Scientist: The target is ribosome-binding factor A from Polyangiaceae: MGKDRSRSRAGARSGVDADSLFGGTAARKAQRKERQLCRQVQEAVSDALAALRDDVLQDVWVMDVEPAPDASRLAVIVRGGPSSPPDEVVARLERVAGYVRSEVAAAITRKRAPTLTFQVLPPEVAP

The starting design is an 86-residue minibinder: PTPREKLEAFERDMETEGRAELRRIIEEAPPDADERLLALLQKYRKLYGQLDAEFFLNGEDELIRRLNAFFQRADESFIDEYDRNQ

Here is the predicted structure of the unmutated complex.
């Protein structure tokens, strides 16, 4: 059984319990903790980018943080300001990825900090 | 010091003084070993982030690449060495 929900965890082959089939108590608790982590990371990334006082990165909005595929690797979904091409936003984020990850690690105080990937959405309004 | 000298000093300190502290935590096996490991990791993570931000603001792209390659390996290496000795 893989790690996805369509293949019950732990491979309990005989007598798949109802909790596995319907997202039981343990699964719901894990999902809440994962969502909480993503919210913490979203706040930490937003704060870190604002603190740099870089004119491009100050206008970046962190839209969402999602597991990709789980809490050890998170996708940080962002949008840049109206004057900033996505390619420029990507390049700047890649140059500060270490700083951002260090601020996230400090905020969540885990031995193994999640790795972050950045996905830059196109500008909301056309140039 | 120059940006390169700062990077070299960080690399040297982490792999000498930092590694020595890691090994003391492992050898002593104190009741708060996990907390001491986390504090040691956070010390170097903070220094790493400060250097990365400084190099970014000063356009030191080559030093950013070297710093990132070093630190990704070193941070993981600290954790792996600690875990191997649990």

Where do they meet?

Colleague: The binder's second and third helices cover a helical patch around target Arg95, Gly98 and Tyr99, and a loop containing Thr109, Arg110, Lys111 and Arg112. Every structure and binding effect we discuss is computed, not measured. Each trial mutates the binder and is compared with the parent, the best design so far.

Scientist: The first trial pairs I64T and D80N in helix 3. Ile64 grazes target Arg95, and Asp80 forms a salt bridge with target Arg112. What happens?

Colleague: It underperforms in silico. Thr64 makes no lasting contact, Asn80 only hydrogen-bonds to Arg112, and binder Phe56 loses its hold on target Leu57 and the Arg95 backbone. The missing charge may matter, but either mutation could be responsible.

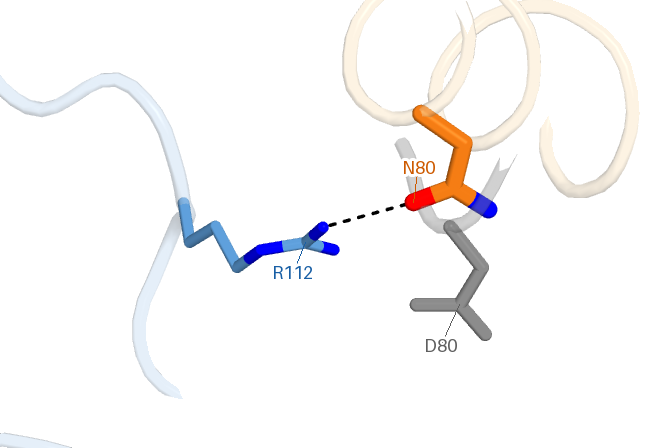
D80N beside target Arg112, with the old side chain gray, the new one orange and target residues blue. Only one of the repeated predictions is pictured each time, with dashes for its possible hydrogen bonds; the discussion ignores those that don't recur across predictions.

Scientist: What about A53T, in helix 2, where alanine rests against target Tyr99?

Colleague: This is expected to be a much weaker binder, and no reliable pose emerges. Threonine branches right beside the backbone, which may suit neither the helix nor the fit against Tyr99.

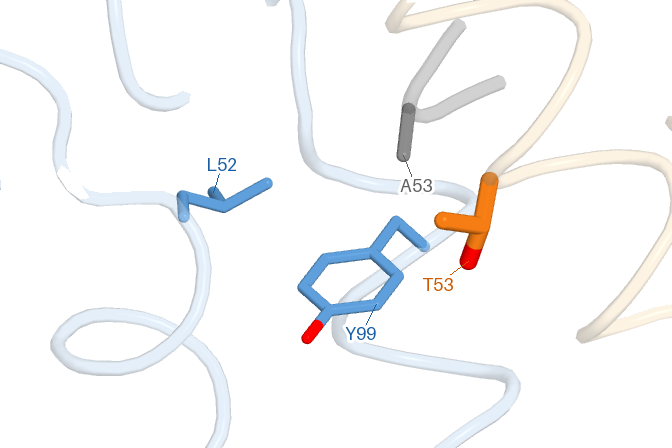
A53T with target Leu52 and Tyr99.

Scientist: Next door, Asp52 lies against target Gly98 and Tyr99 and hydrogen-bonds to their backbone. How does D52N fare?

Colleague: The modelled interface improves, so this becomes the parent. Asn52 keeps those contacts and adds a hydrogen bond to the backbone of target Arg95. An amide can donate as well as accept hydrogen bonds, which probably suits this stretch of backbone better than a carboxylate.

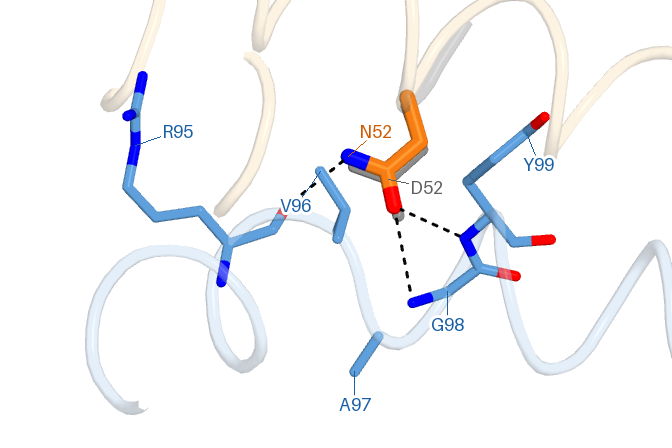
D52N with target Arg95 through Tyr99.

Scientist: Take E76Y with Y82E, in helix 3. Glu76 skims target Arg112, and Tyr82 skims target Lys111.

Colleague: The pair is expected to reduce affinity sharply. Tyr76 finds no steady partner. Glu82 forms a salt bridge with Lys111, but binder Ile79 and Asp83 lose their contacts with that lysine. The new bridge may simply displace more useful interactions, though neither mutation is isolated.

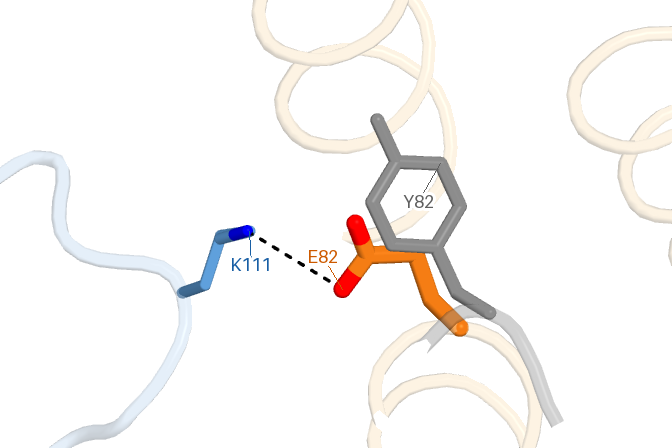
Y82E beside target Lys111.

Scientist: Leu38, in helix 2, sits against target Thr109. What does L38I do?

Colleague: The modelled interface deteriorates. Yet Ile38 touches Thr109, Arg110 and Lys111, and binder Arg45 gains contact with target Ala105. The contacts don't explain the loss.

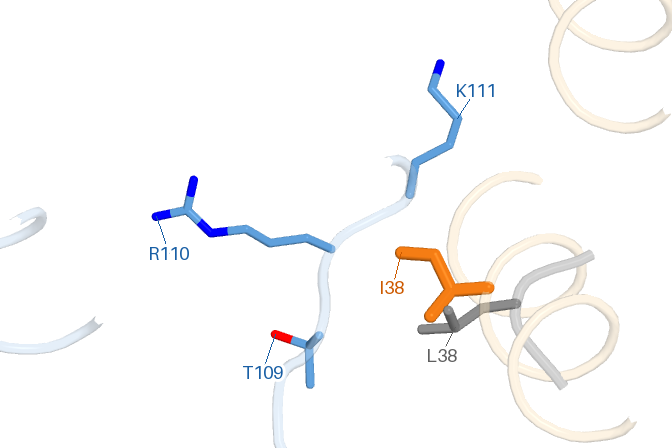
L38I with target Thr109, Arg110 and Lys111.

Scientist: And L57E? Binder Leu57, in helix 2, only brushes target Leu52.

Colleague: It underperforms badly in silico. Glu57 brushes the same residue, so the contacts say little. Perhaps a polar, charged group is unwelcome beside that leucine and near target Asp54.

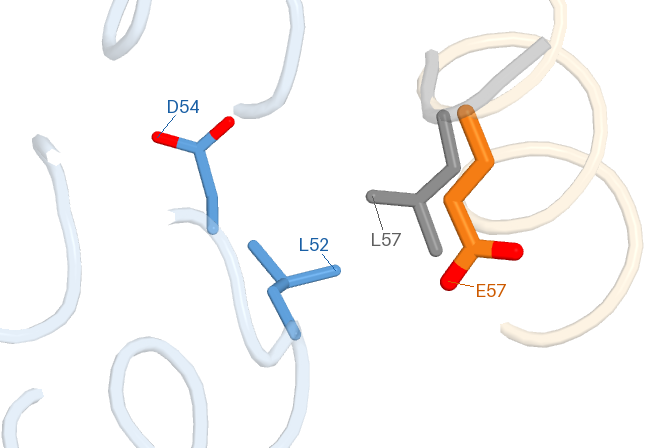
L57E with target Leu52 and Asp54.

Scientist: Suppose that leucine gets L57N, together with K46Q. Lys46, also in helix 2, has a salt bridge to target Glu103.

Colleague: That variant is expected to be a far weaker binder. Gln46 loses the bridge and just grazes target Ala106, while Asn57 lies against target Arg53 and bonds to its backbone. Binder Gln42 and Arg45 gain contacts, but Asn52 lets go of target Arg95 and Gly98. The binder seems to shift, and I can't assign that to either mutation.

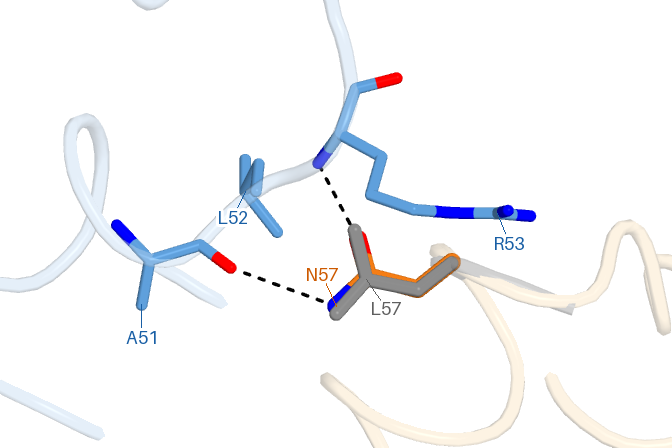
L57N with target Ala51, Leu52 and Arg53, the old binder laid onto the new pose.

Scientist: Asn68, in helix 3, has no stable target contact. Does N68D matter?

Colleague: It is expected to reduce affinity. Asp68 lightly touches target Arg95 and Gly98, and binder Asn52 again loses its backbone bonds to both. A nearby carboxylate may disturb that network.

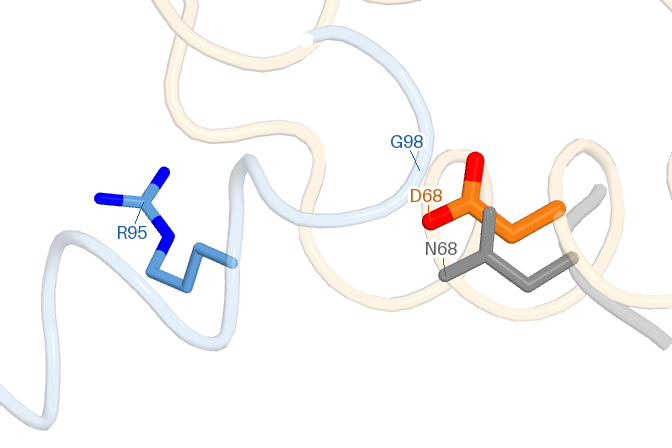
N68D with target Arg95 and Gly98.

Scientist: Now L38Y with F56W. Leu38 meets target Thr109. Phe56, in helix 2, nestles among target Leu52, Asp54, Leu57, Arg92, Arg95 and Val96, with its backbone bonded to Arg95.

Colleague: The modelled interface deteriorates severely, leaving no trustworthy pose. Tryptophan may be too large for the phenylalanine's pocket, but Tyr38 could also be at fault.

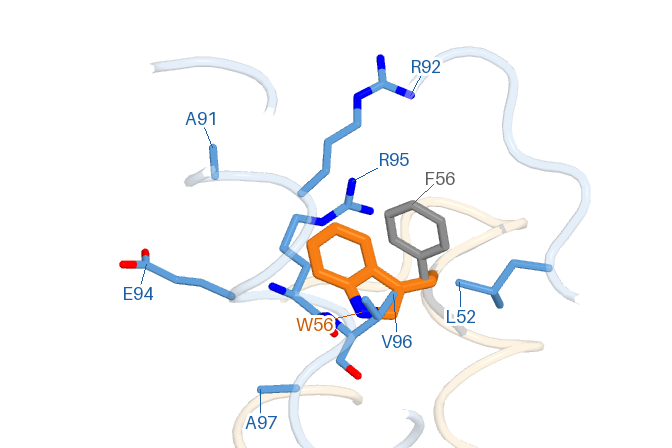
F56W with target residues including Leu52, Arg92, Arg95 and Val96, the variant laid onto the parent's pose.

Scientist: What if the leucine against target Thr109 changes alone, through L38R?

Colleague: It performs about the same in silico, and the parent stays. Arg38 trades packing for a hydrogen bond to the Thr109 backbone, apparently an even exchange.

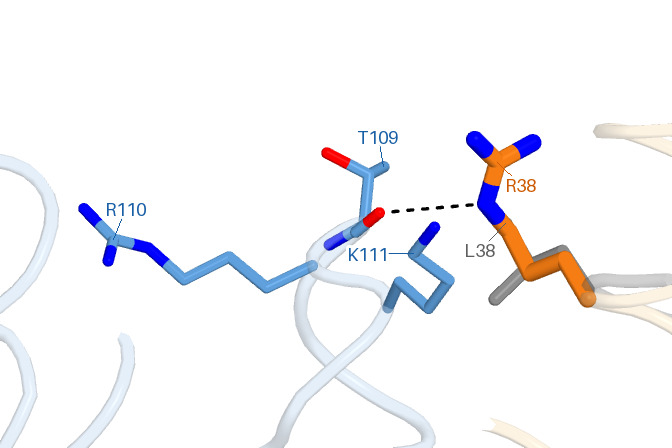
L38R with target Thr109, Arg110 and Lys111.

Scientist: Consider N52W and D83R. Asn52 bonds to the target backbone at Arg95, Gly98 and Tyr99, while Asp83, in helix 3, forms salt bridges with target Lys111 and Arg112.

Colleague: Together they are expected to reduce affinity greatly, and the binder has no dependable placement. Either could do it: tryptophan puts bulk where a small amide fits, and arginine faces a positive loop with a positive charge.

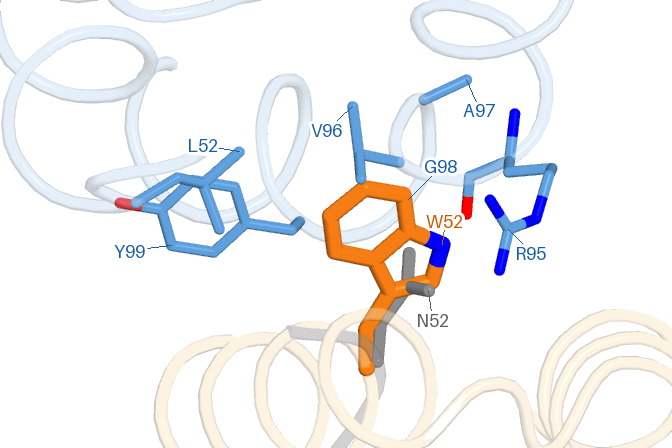
N52W with target Leu52 and Arg95 through Tyr99, the variant laid onto the parent's pose.

Scientist: Asp61, in helix 3, lies against target Arg95 and forms a salt bridge with it. What comes of D61R?

Colleague: It is expected to be a much weaker binder, again without a convincing pose. Losing the bridge and setting arginine against arginine is the likely cause.

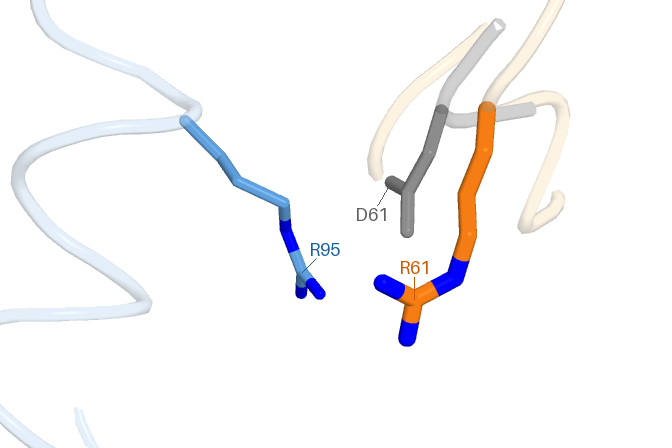
D61R beside target Arg95.

Scientist: How about D61S at that salt bridge, plus L41F in helix 2, where leucine presses on target Lys111?

Colleague: The modelled interface deteriorates markedly. Ser61 hardly reaches Arg95, and Phe41 hardly meets Lys111. Binder Leu37 loses Lys111 too, and hydrogen bonds from binder Arg45 to target Arg110 and from Phe56 to Arg95 disappear. Both ends of the interface loosen, which fits a need for an acid at 61, though Phe41 may share the blame.

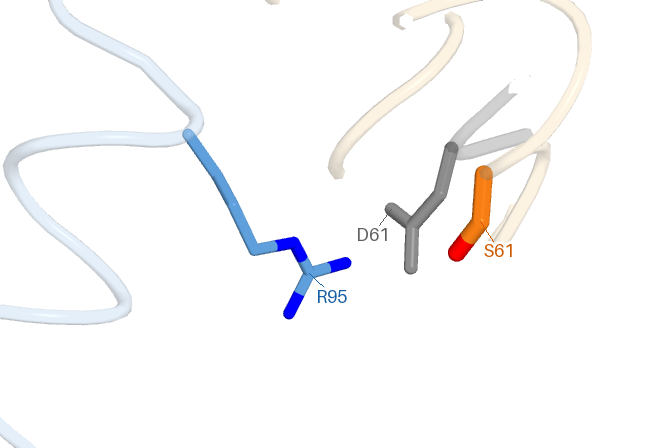
D61S beside target Arg95.

Scientist: Gln50, in helix 2, makes no persistent target contact. What does Q50E give?

Colleague: It outperforms the parent in silico and replaces it. Glu50 makes no persistent contact either, so there is no direct explanation. Extra negative charge might complement this basic target surface or stabilize the binder's helix.

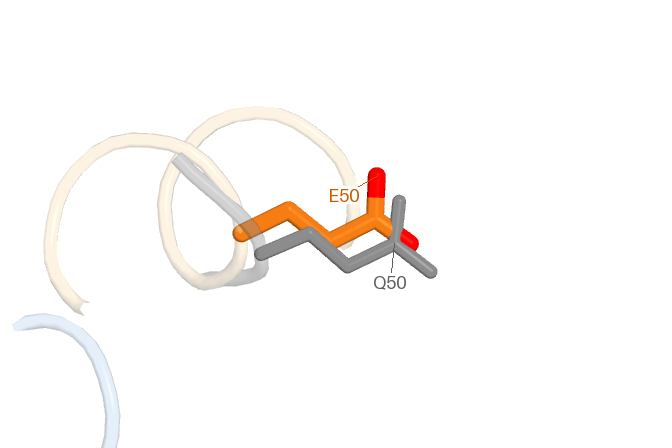
Q50E, with no target residue close enough to draw.

Scientist: On this parent, what does N68D do? Asn68 still has no steady target partner.

Colleague: Here it is expected to reduce affinity substantially. Asp68 grazes target Gly98. Binder Arg45 and Tyr48 pick up target Ala105 and Ser102, respectively, but Asn52 loses its bonds to Arg95 and Gly98 and its packing on Val96. The repeated disruption suggests that added negative charge is harmful at this spot.

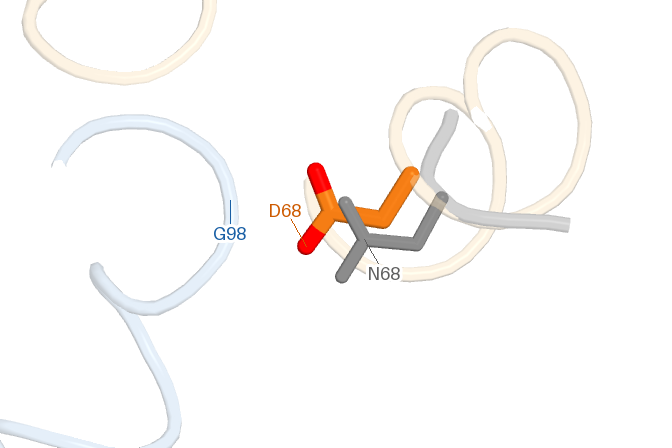
N68D beside target Gly98.

Scientist: Next, L38I with Q42L, both in helix 2. Leu38 rests on target Thr109, and Gln42 hydrogen-bonds to the backbone of target Ala105.

Colleague: The combination is expected to enhance affinity and becomes the parent. Leu42 packs against Ala105 and Thr109, while Ile38 settles against Lys111. Nonpolar contact with the target's methyl groups may outweigh the lost hydrogen bond. L38I alone underperforms on an earlier parent, which points toward Leu42 or the pairing, but Q42L is never tested separately.

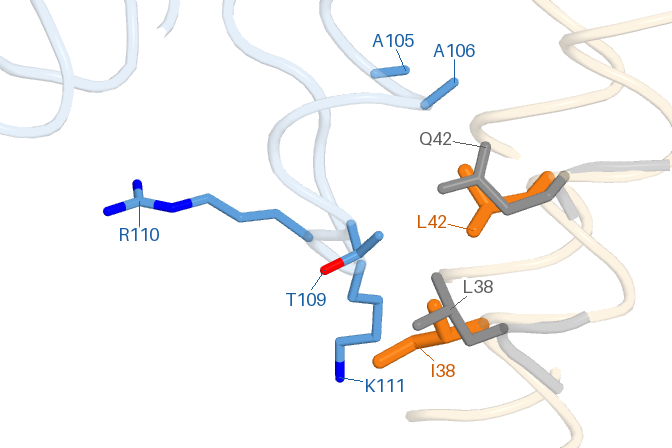
Q42L and L38I with target Ala105, Ala106, Thr109, Arg110 and Lys111.

Scientist: And A53R, at the alanine touching target Tyr99?

Colleague: Predicted affinity is essentially unchanged, so the parent stays. Arg53 contacts target Leu52 and Tyr99, while binder Phe56 loses target Leu57. Arginine is flexible and unbranched near the backbone, so threonine's problem is probably shape rather than size.

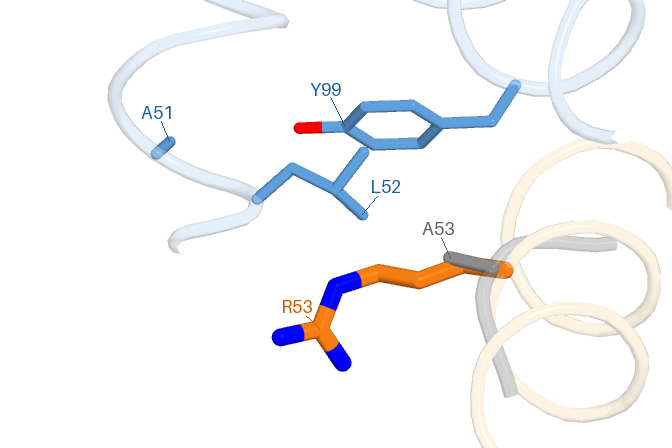
A53R with target Ala51, Leu52 and Tyr99.

Scientist: Which design comes out best overall?

Colleague: The one carrying L38I, Q42L, Q50E and D52N. It is expected to be a much stronger binder than the start, and its modelled interface is confident.

Its sequence is: PTPREKLEAFERDMETEGRAELRRIIEEAPPDADERLIALLLKYRKLYGELNAEFFLNGEDELIRRLNAFFQRADESFIDEYDRNQ

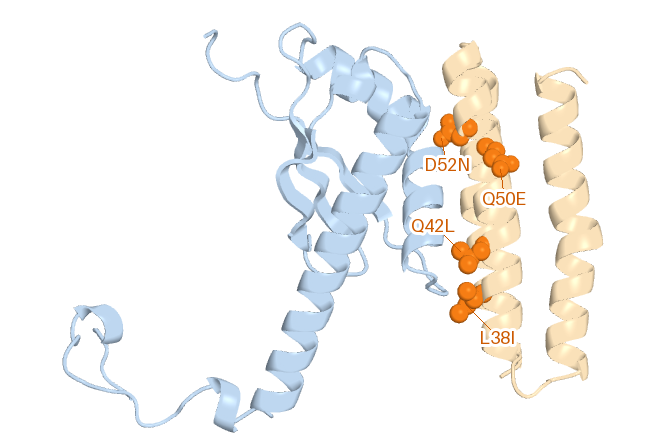
The final complex, with the target pale blue, the binder pale orange and side chains that differ from the start as orange spheres.

Scientist: So what does this target want from a binder?

Colleague: At the helical patch, the predictions favor Asn52 bonding to the backbone of target Arg95, Gly98 and Tyr99, Phe56 filling the neighboring pocket, and an acid at 61 paired with Arg95. Binder Tyr48 covers Gly98, and position 53 accepts alanine or arginine against Tyr99.

Toward the loop, they favor nonpolar side chains at binder positions 37, 41 and 79 against target Lys111, with Ile38 and Leu42 taken as a pair. Binder Arg45 bonds to the loop's backbone, Asp80 and Asp83 meet its positive charges, and glutamate is favored at 50, outside the direct contacts.

They disfavor threonine at 53, glutamate at 57, arginine at 61 and aspartate at 68. Tryptophan at 52 or 56 and loss of the acids at 80 or 83 also look risky, though those appear only in paired mutations. Above all, avoid gaining a contact at the expense of Asn52's backbone bonds.